User: The target is the UPF0735 ACT domain-containing protein SAMN02745229_03843, from Bacillota.

Target sequence: MKEHSGYYIVQRQAIPEVLIKVVEAKKLLESGRVRTVNEAVAQVDISRSSFYKYKDDIYEFHDSLSGSTFTLTFQVDDEPGLLSDVLGIIAKSGANILTIHQSIPIDGVASLSISLQVIDEGVSVTDLSSAIGERTGVHKVQISGRGSGVS

Starting minibinder: MLTNRERTLRLIEDLDRVYAWVRREYGYDPAAFNVRFFGEAAQVDVLLRDGTRLRFVIDPRGRMTVRRLN

Backbone model:
Amino acid sequence: MKEHSGYYIVQRQAIPEVLIKVVEAKKLLESGRVRTVNEAVAQVDISRSSFYKYKDDIYEFHDSLSGSTFTLTFQVDDEPGLLSDVLGIIAKSGANILTIHQSIPIDGVASLSISLQVIDEGVSVTDLSSAIGERTGVHKVQISGRGSGVS
Amino acid sequence: MLTNRERTLRLIEDLDRVYAWVRREYGYDPAAFNVRFFGEAAQVDVLLRDGTRLRFVIDPRGRMTVRRLN
């Protein structure tokens, strides 16, 4: 049974510093800036035990106002595996998906809108957009910078 | 702990499970869908061609629940 009621949203200043550092260590690992937990915890100055104790207990709230967000819009042909291939490209980029919306297909073509948060400045949204557009069956890729992650 | 890459790859699997569930129960694929993340869970809302709207919630352990919205 999922217990989603066990989460709270609090301001950063109300959070003990060790928990903030756990979040920062997770971000380093998620972005690929470091490869191991040892590297991550050393960089933010916490113990491995603190990291593992809290890593599943605290998460950064992904509000559209809390970071750089981008919206990719594009059209896909109605072909098996197309969306999975696009999501795979996004996975390799390290960008964080906030929302995906797929409209009802019209004449065999569906519109996709994906809102992304880029935590690490090493992620190139332009390269990501280009890689997605190179997939056969994907058309009209557009980037909107600083868009809300909610729409 | 999951990286952004691992979360996205899991989403691919989760969407496959949603599509399989809808095919089994209704006989056809979702016509449209919307994915949001909140907390540790993915929410997948689907619209079926007959107008049925379903909400799937998949927790990070892979447990999936579904309810009809209309």
């Amino acid at each position: 049974m999922k217990e989603h009621s066990g989460y709270y949203i609090v301001q950063r200043q109300a959070i003990p510093e060790v928990l903030i550092k756990v979040v920062e260590a997770k971000k380093l690992l998620e972005s690929g800036r470091v490869r191991t937990v040892n590297e991550a915890v050393a960089q933010v100055d916490i113990s491995r035990s603190s990291f593992y104790k809290y890593k599943d207990d605290i998460y950064e709230f992904h509000d559209s106002l809390s970071g750089s967000t981008f919206t990719l819009t594009f059209q896909v042909d109605d072909e098996p595996g197309l969306l999975s291939d696009v999501l795979g490209i996004i996975a390799k980029s390290g960008a964080n998906i906030l929302t995906i919306h797929q409209s009802i297909p019209i004449d065999g073509v569906a519109s996709l809108s994906i809102s992304l948060q880029v935590i690490d400045e090493g992620v190139s949204v332009t390269d990501l957009s280009s890689a997605i557009g190179e997939r056969t069956g994907v058309h009209k890729v557009q980037i909107s910078g600083r868009g809300s992650g909610v729409s | 702990m999951l990286t952004n890459r691992e979360r996205t790859l899991r989403l691919i699997e989760d969407l496959d499970r949603v599509y399989a569930w809808v095919r089994r129960e209704y006989g056809y694929d979702p016509a449209a869908f919307n994915v949001r993340f909140f907390g540790e869970a993915a929410q997948v809302d689907v619209l079926l061609r007959d107008g049925t709207r379903l909400r799937f919630v998949i927790d990070p352990r892979g447990r999936m629940t579904v309810r009809r919205l209309n």

Reply: Every structure and binding outcome here is a computed prediction, not a measurement.

User: In the binder, helix 1 residue L15 grazes target L83 and L87, while D59 on strand 3 has no steady target contact. Is L15A with D59E at least as good as the starting design?

Reply: No, it is predicted to fall far short, so the start remains the running best. The variant cannot be placed reliably on the target. Leucine may support the helix beside that hydrophobic patch, though neither substitution is tested alone.

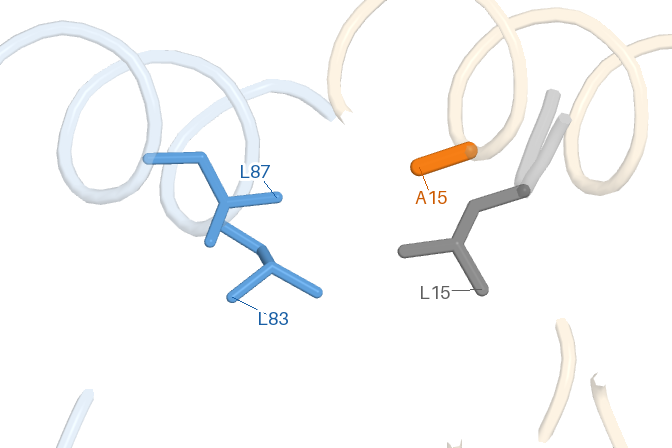
L15A beside target L83 and L87, with the old side chain gray, the new one orange and target residues blue. Only one of the repeated predictions is pictured each time, with dashes for its possible hydrogen bonds; only those that persist from model to model count as bonds in the text.

User: Also on helix 1, R7 brushes target N96 and Y19 brushes target Q102. What's the binding outcome of R7E with Y19K?

Reply: A large predicted reduction. Neither new residue keeps a steady contact, and binder T8 stops packing against target I97. The altered charges may disturb how the helix sits.

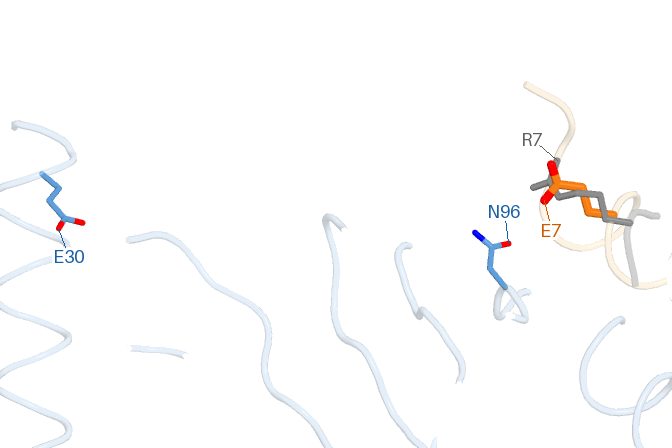
R7E with target E30 and N96.

User: Binder R36, on strand 1, lightly touches target L98 and T99, and loop residue E40 has no lasting contact. Give a verdict on R36E with E40D: tighter, looser or the same?

Reply: About the same in the prediction, so neither is kept. E36 makes the same light contacts and D40 stays free, suggesting that positive charge at position 36 is dispensable.

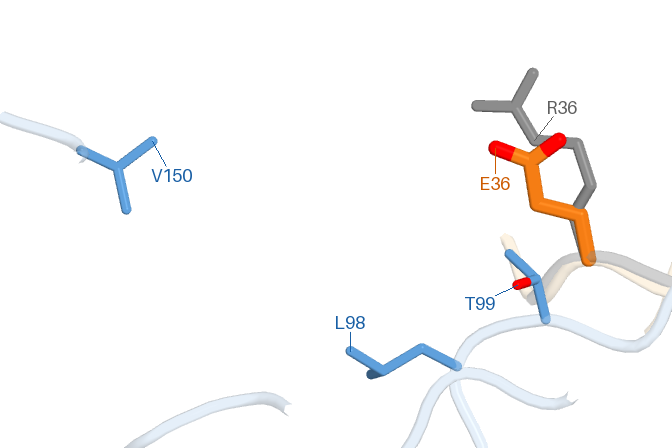
R36E with target L98, T99 and V150.

User: V35, on binder strand 1, packs against target I100 and shares a backbone hydrogen bond with it. Suppose someone swaps in V35E, with E40F in the loop. Is that an upgrade?

Reply: No, a large predicted downgrade, with no dependable bound arrangement. Putting a charge against hydrophobic I100 is the likely cost, although E40F could contribute.

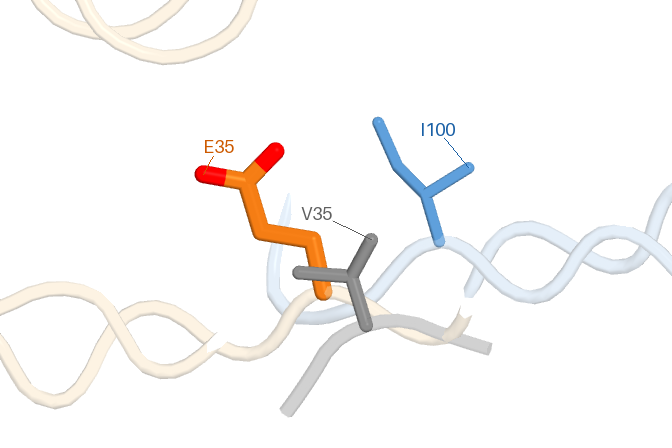
V35E beside target I100.

User: Binder L9, on helix 1, rests on target A91, and L47, on strand 2, rests on target I104. True or false: L9Q with L47A strengthens binding.

Reply: False; predicted binding gets much weaker. Both contacts vanish, the binder shifts, and its T8 leaves target I97. Polar glutamine and short alanine probably remove hydrophobic support from separate parts of the interface.

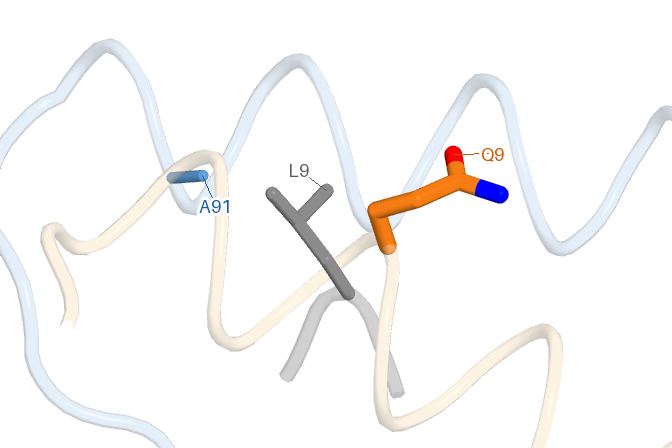
L9Q beside target A91.

User: Take binder V35, against target I100, and R36, grazing target L98 and T99. I need a binder at least as good as the running best. Does V35E with R36E clear that bar?

Reply: No, it is predicted to miss by a wide margin. E35 keeps the backbone bond to I100 but loses the packing, while E36 still grazes its neighbours. Binder R7 and L11 gain contacts with target N96 and I97, but binder R5 and L9 leave target A91, and binder T8 leaves target L87. Since R36E is tolerated in an earlier variant, V35E is the likelier cause.

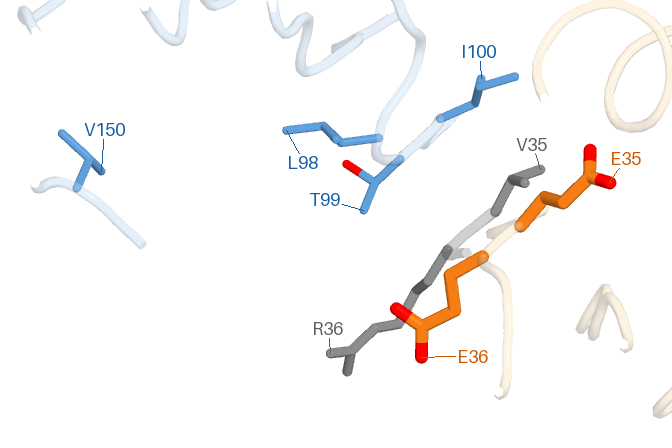
V35E and R36E with target L98, T99 and I100.

User: On binder helix 1, L15 skims target L83 and L87, and Y19 skims target Q102. What's the outcome of L15V with Y19R?

Reply: A steep reduction in predicted binding, and no reliable placement. Such light contacts hardly explain it. These large residues may instead brace the binder's fold, and valine suits a helix less well than leucine.

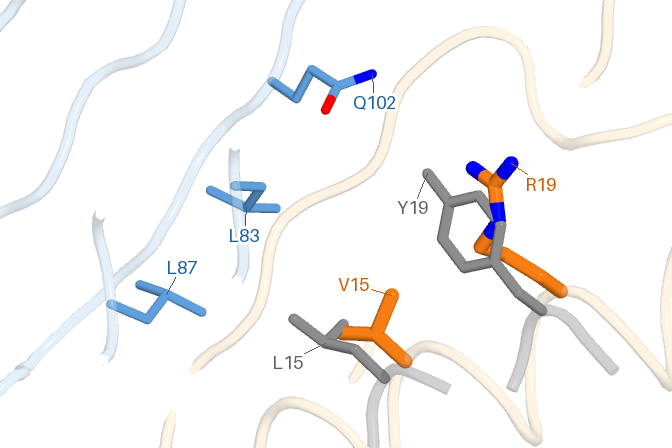
L15V and Y19R with target L83, L87 and Q102.

User: M1, in the binder's opening loop, lies against target L29 and E30, while R36 brushes target L98 and T99. Is M1Y with R36W tighter, looser or the same?

Reply: Looser, as modelled. Y1 meets target L29 and F51, and W36 packs against target T99. Binder N4, R7 and N34 gain hydrogen bonds to target E30, N96 and H101, respectively. These added contacts leave the decline unexplained.

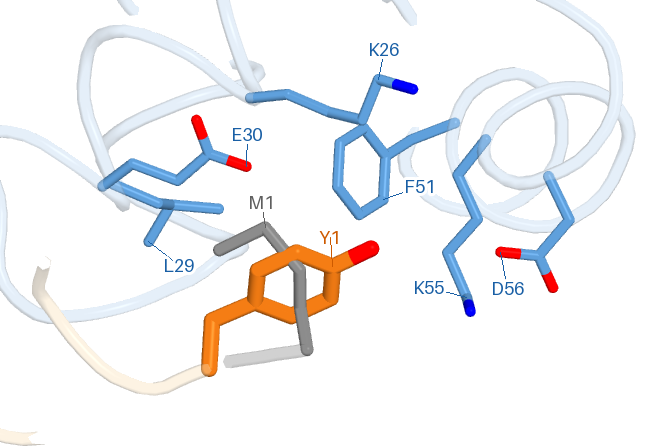
M1Y with nearby target residues, including L29, E30 and F51.

User: Binder L9 sits on target A91, and D59 has no steady partner on the target. Would L9Y with D59S be an upgrade?

Reply: No, the prediction is more of a wash, and the start remains the running best. Y9 still covers A91, S59 stays free, and binder R5 gains hydrogen bonds to the backbone of target A91 and K92. Position 9 seems to accept another large side chain that preserves the packing.

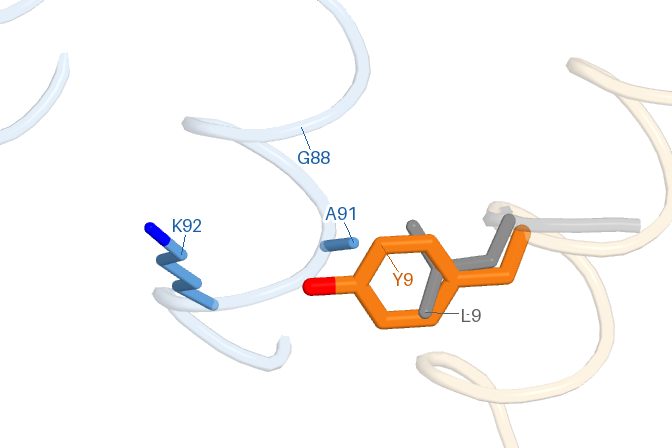
L9Y with target G88, A91 and K92.

User: N34, on binder strand 1, only just reaches target I100 and H101, and E40 has no stable contact. True or false: N34S with E40Y strengthens binding.

Reply: False; predicted binding is essentially unchanged, so neither is kept. S34 packs against target H101, Y40 finds no partner, and binder N4 gains a hydrogen bond to target N96. A small polar residue apparently fits at position 34 without adding much.

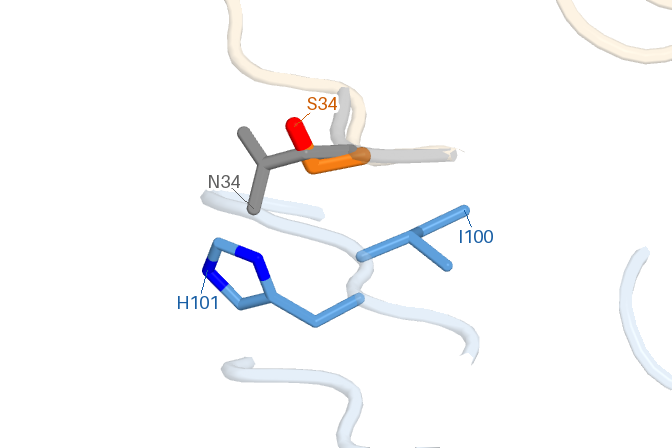
N34S with target I100 and H101, the old binder laid onto the new pose.

User: Binder N34 still grazes target I100 and H101, with D59 off the interface. Does N34D with D59N at least match the running best?

Reply: Yes, it is predicted to surpass it, and both substitutions carry forward. D34 hydrogen-bonds to H101 and packs against it, while binder R7 gains a hydrogen bond to target N96. A carboxylate is a good acceptor for histidine, which may explain the gain. N59 has no steady contact, but an indirect contribution remains possible.

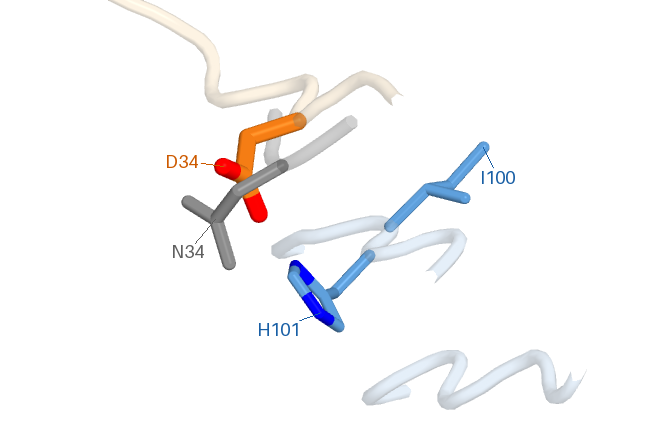
N34D with target I100 and H101.

User: Binder loop residue L2 brushes target E30, and A32, on strand 1, nestles against target S103 and I104. What's the outcome of L2N with A32I?

Reply: A large predicted reduction against the new running best. N2 loses its contact, and I32 merely grazes target L83 and Q102. Binder A41 and V57 now meet target Y59 and Y7, outside the original site. Isoleucine may be too bulky for the place alanine occupies.

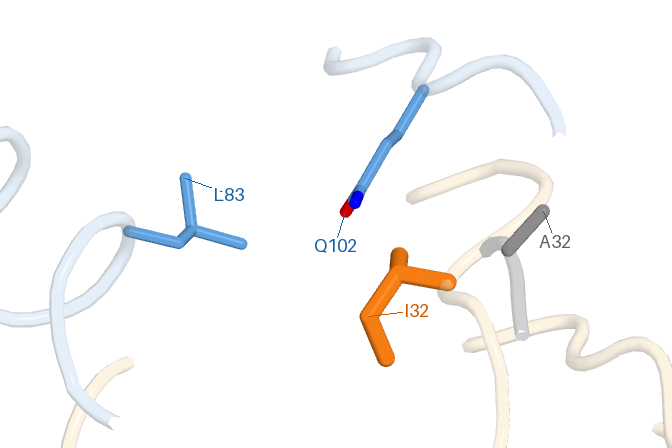
A32I with target L83 and Q102, the old binder laid onto the new pose.

User: On binder helix 1, L11 lightly touches target I97 and I100, and on strand 1, A31 skims target Q102 through P105. What's the verdict on L11A with A31V: tighter, looser or the same?

Reply: Much looser, by prediction. A11 loses contact, and although V31 makes a backbone hydrogen bond to Q102, binder D34 stops packing against target H101. Lost bulk on the helix or crowding along the strand could be responsible.

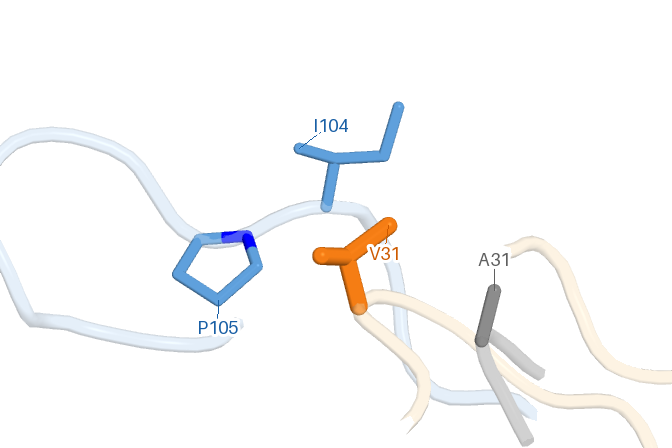
A31V with target I104 and P105.

User: Along binder strand 1, A32 meets target S103 and I104, and F37 meets target I97. Suppose someone swaps in A32E and F37Y. Is that an upgrade?

Reply: No, a large computed downgrade. Both positions keep their partners, but binder A31 replaces binder L47 against target I104. Glutamate might disturb that hydrophobic contact, or the tyrosine hydroxyl might be awkward to bury.

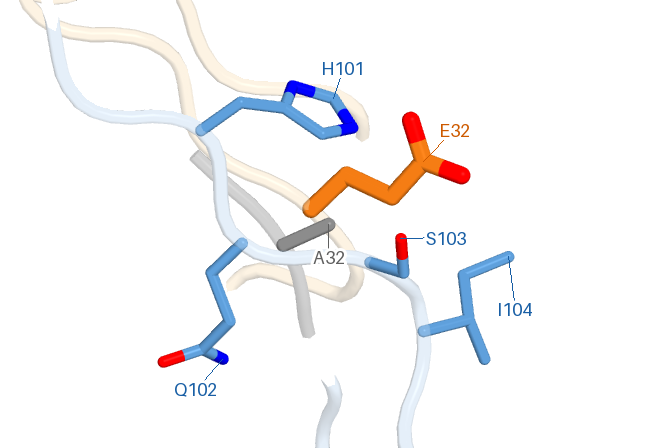
A32E with target H101, Q102, S103 and I104.

User: Binder Y19 grazes target Q102, and L47 leans on target I104. True or false: Y19L with L47I strengthens binding.

Reply: False; binding is expected to be far weaker. Neither replacement holds a steady contact. Isoleucine is as hydrophobic as leucine but branches nearer the backbone, so shape may matter at position 47. Losing the tyrosine could also hurt.

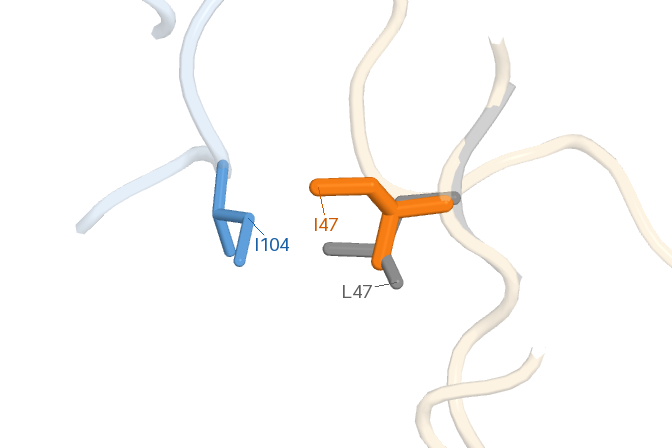
L47I beside target I104.

User: Binder F37 packs against target I97, while V57, on strand 3, has no lasting contact. Is F37M with V57L at least as good as the running best?

Reply: Yes, it is predicted to be better and becomes the running best. M37 packs against both target I97 and L98 and forms a backbone hydrogen bond with L98, while L57 stays off the target. Binder L11 gains packing on I97, and binder R7 loses its bond to target N96. Flexible methionine may let the strands pair further along, though V57L could help within the fold.

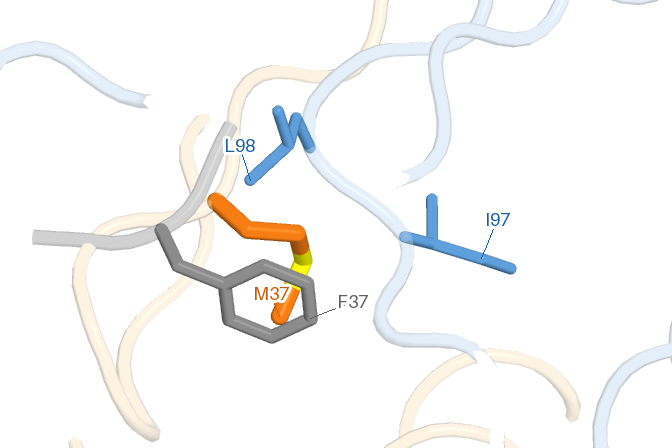
F37M with target I97 and L98.

User: R5, on binder helix 1, rests on target A91, and M37 now engages target I97 and L98. What's the outcome of R5W with M37I?

Reply: A sharp predicted reduction. W5 covers target A91 and K92, and I37 keeps its packing and backbone bond with L98, but it loses I97 and the binder shifts. Isoleucine may lack methionine's reach, or tryptophan may displace the helix.

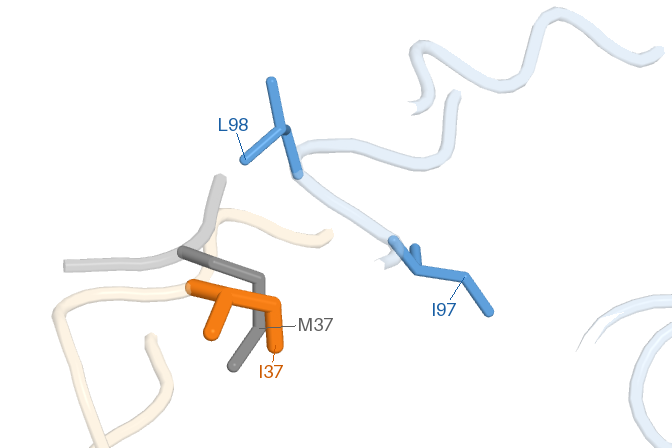
M37I with target I97 and L98.

User: Binder F33, on strand 1, packs against target L83, I100 and Q102, with a backbone bond to Q102. V35 both packs and pairs with target I100. Is F33V with V35S tighter, looser or the same?

Reply: Far looser, as computed. The backbone bonds survive and binder N4 gains contact with target G94, but both new side chains lose the packing. Strand pairing seems insufficient without hydrophobic cover over I100.

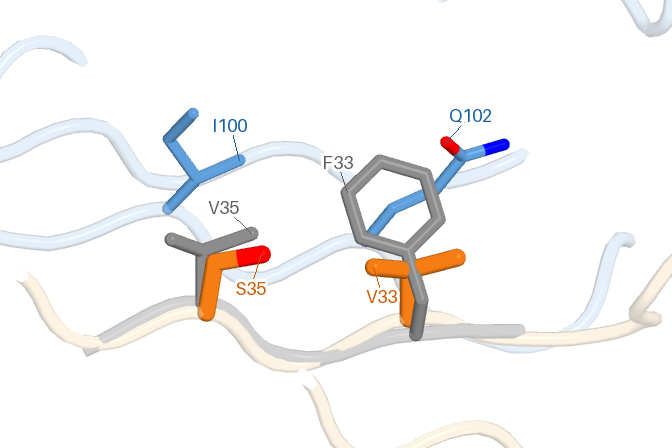
F33V and V35S with target I100 and Q102, the old binder laid onto the new pose.

User: In the running best, binder R7 forms a salt bridge with target E30, and F33 still meets target L83, I100 and Q102. Would R7K with F33L be an upgrade?

Reply: Yes, a predicted upgrade, and both are kept. K7 gives up the salt bridge and only brushes target N96. L33 retains the backbone bond to Q102 without the ring's packing, and binder N4 gains contact with target A95. These changes, mostly losses, do not explain the improvement, and neither substitution can be credited alone.

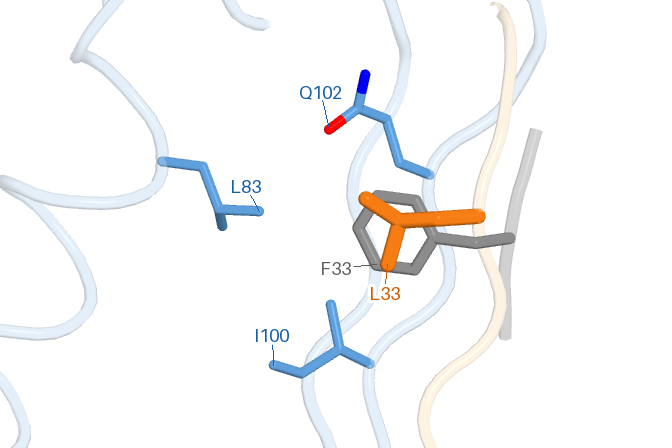
F33L with target L83, I100 and Q102.

User: Which design is best overall?

Reply: The one carrying R7K, F33L, N34D, F37M, V57L and D59N. It is predicted to bind far better than the start, with a confidently modelled interface.

Final sequence: MLTNREKTLRLIEDLDRVYAWVRREYGYDPAALDVRMFGEAAQVDVLLRDGTRLRFLINPRGRMTVRRLN

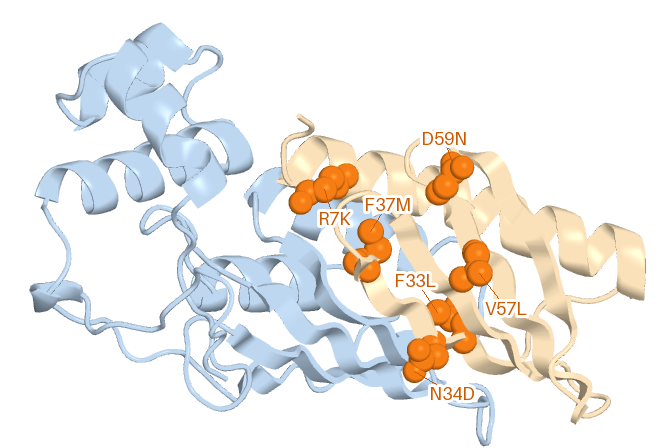
The final complex, with the target pale blue, the binder pale orange and side chains that differ from the start as orange spheres.

User: What does this target want from a binder?

Reply: The predictions favor a binder strand whose positions 33, 35 and 37 pair with the backbone of target Q102, I100 and L98. Along it they favor small A32 against target S103 and I104, leucine at 33, the acceptor D34 for target H101, hydrophobic V35 over I100, and flexible M37 across target I97 and L98. Binder L47 adds cover on I104.

On the binder helix, they favor polar N4 bonding to the backbone of target E30 and G94, with R5, T8, I12 and a large residue at 9 covering the patch around target L87 and A91. Binder positions 36, 40 and 59 tolerate some change.

They disfavor charged or polar residues at binder position 35, larger ones at 32, isoleucine at 37 or 47, shrinking L11, L15 or L47, and replacing Y19. Because the substitutions all come in pairs, each of these preferences is an inference.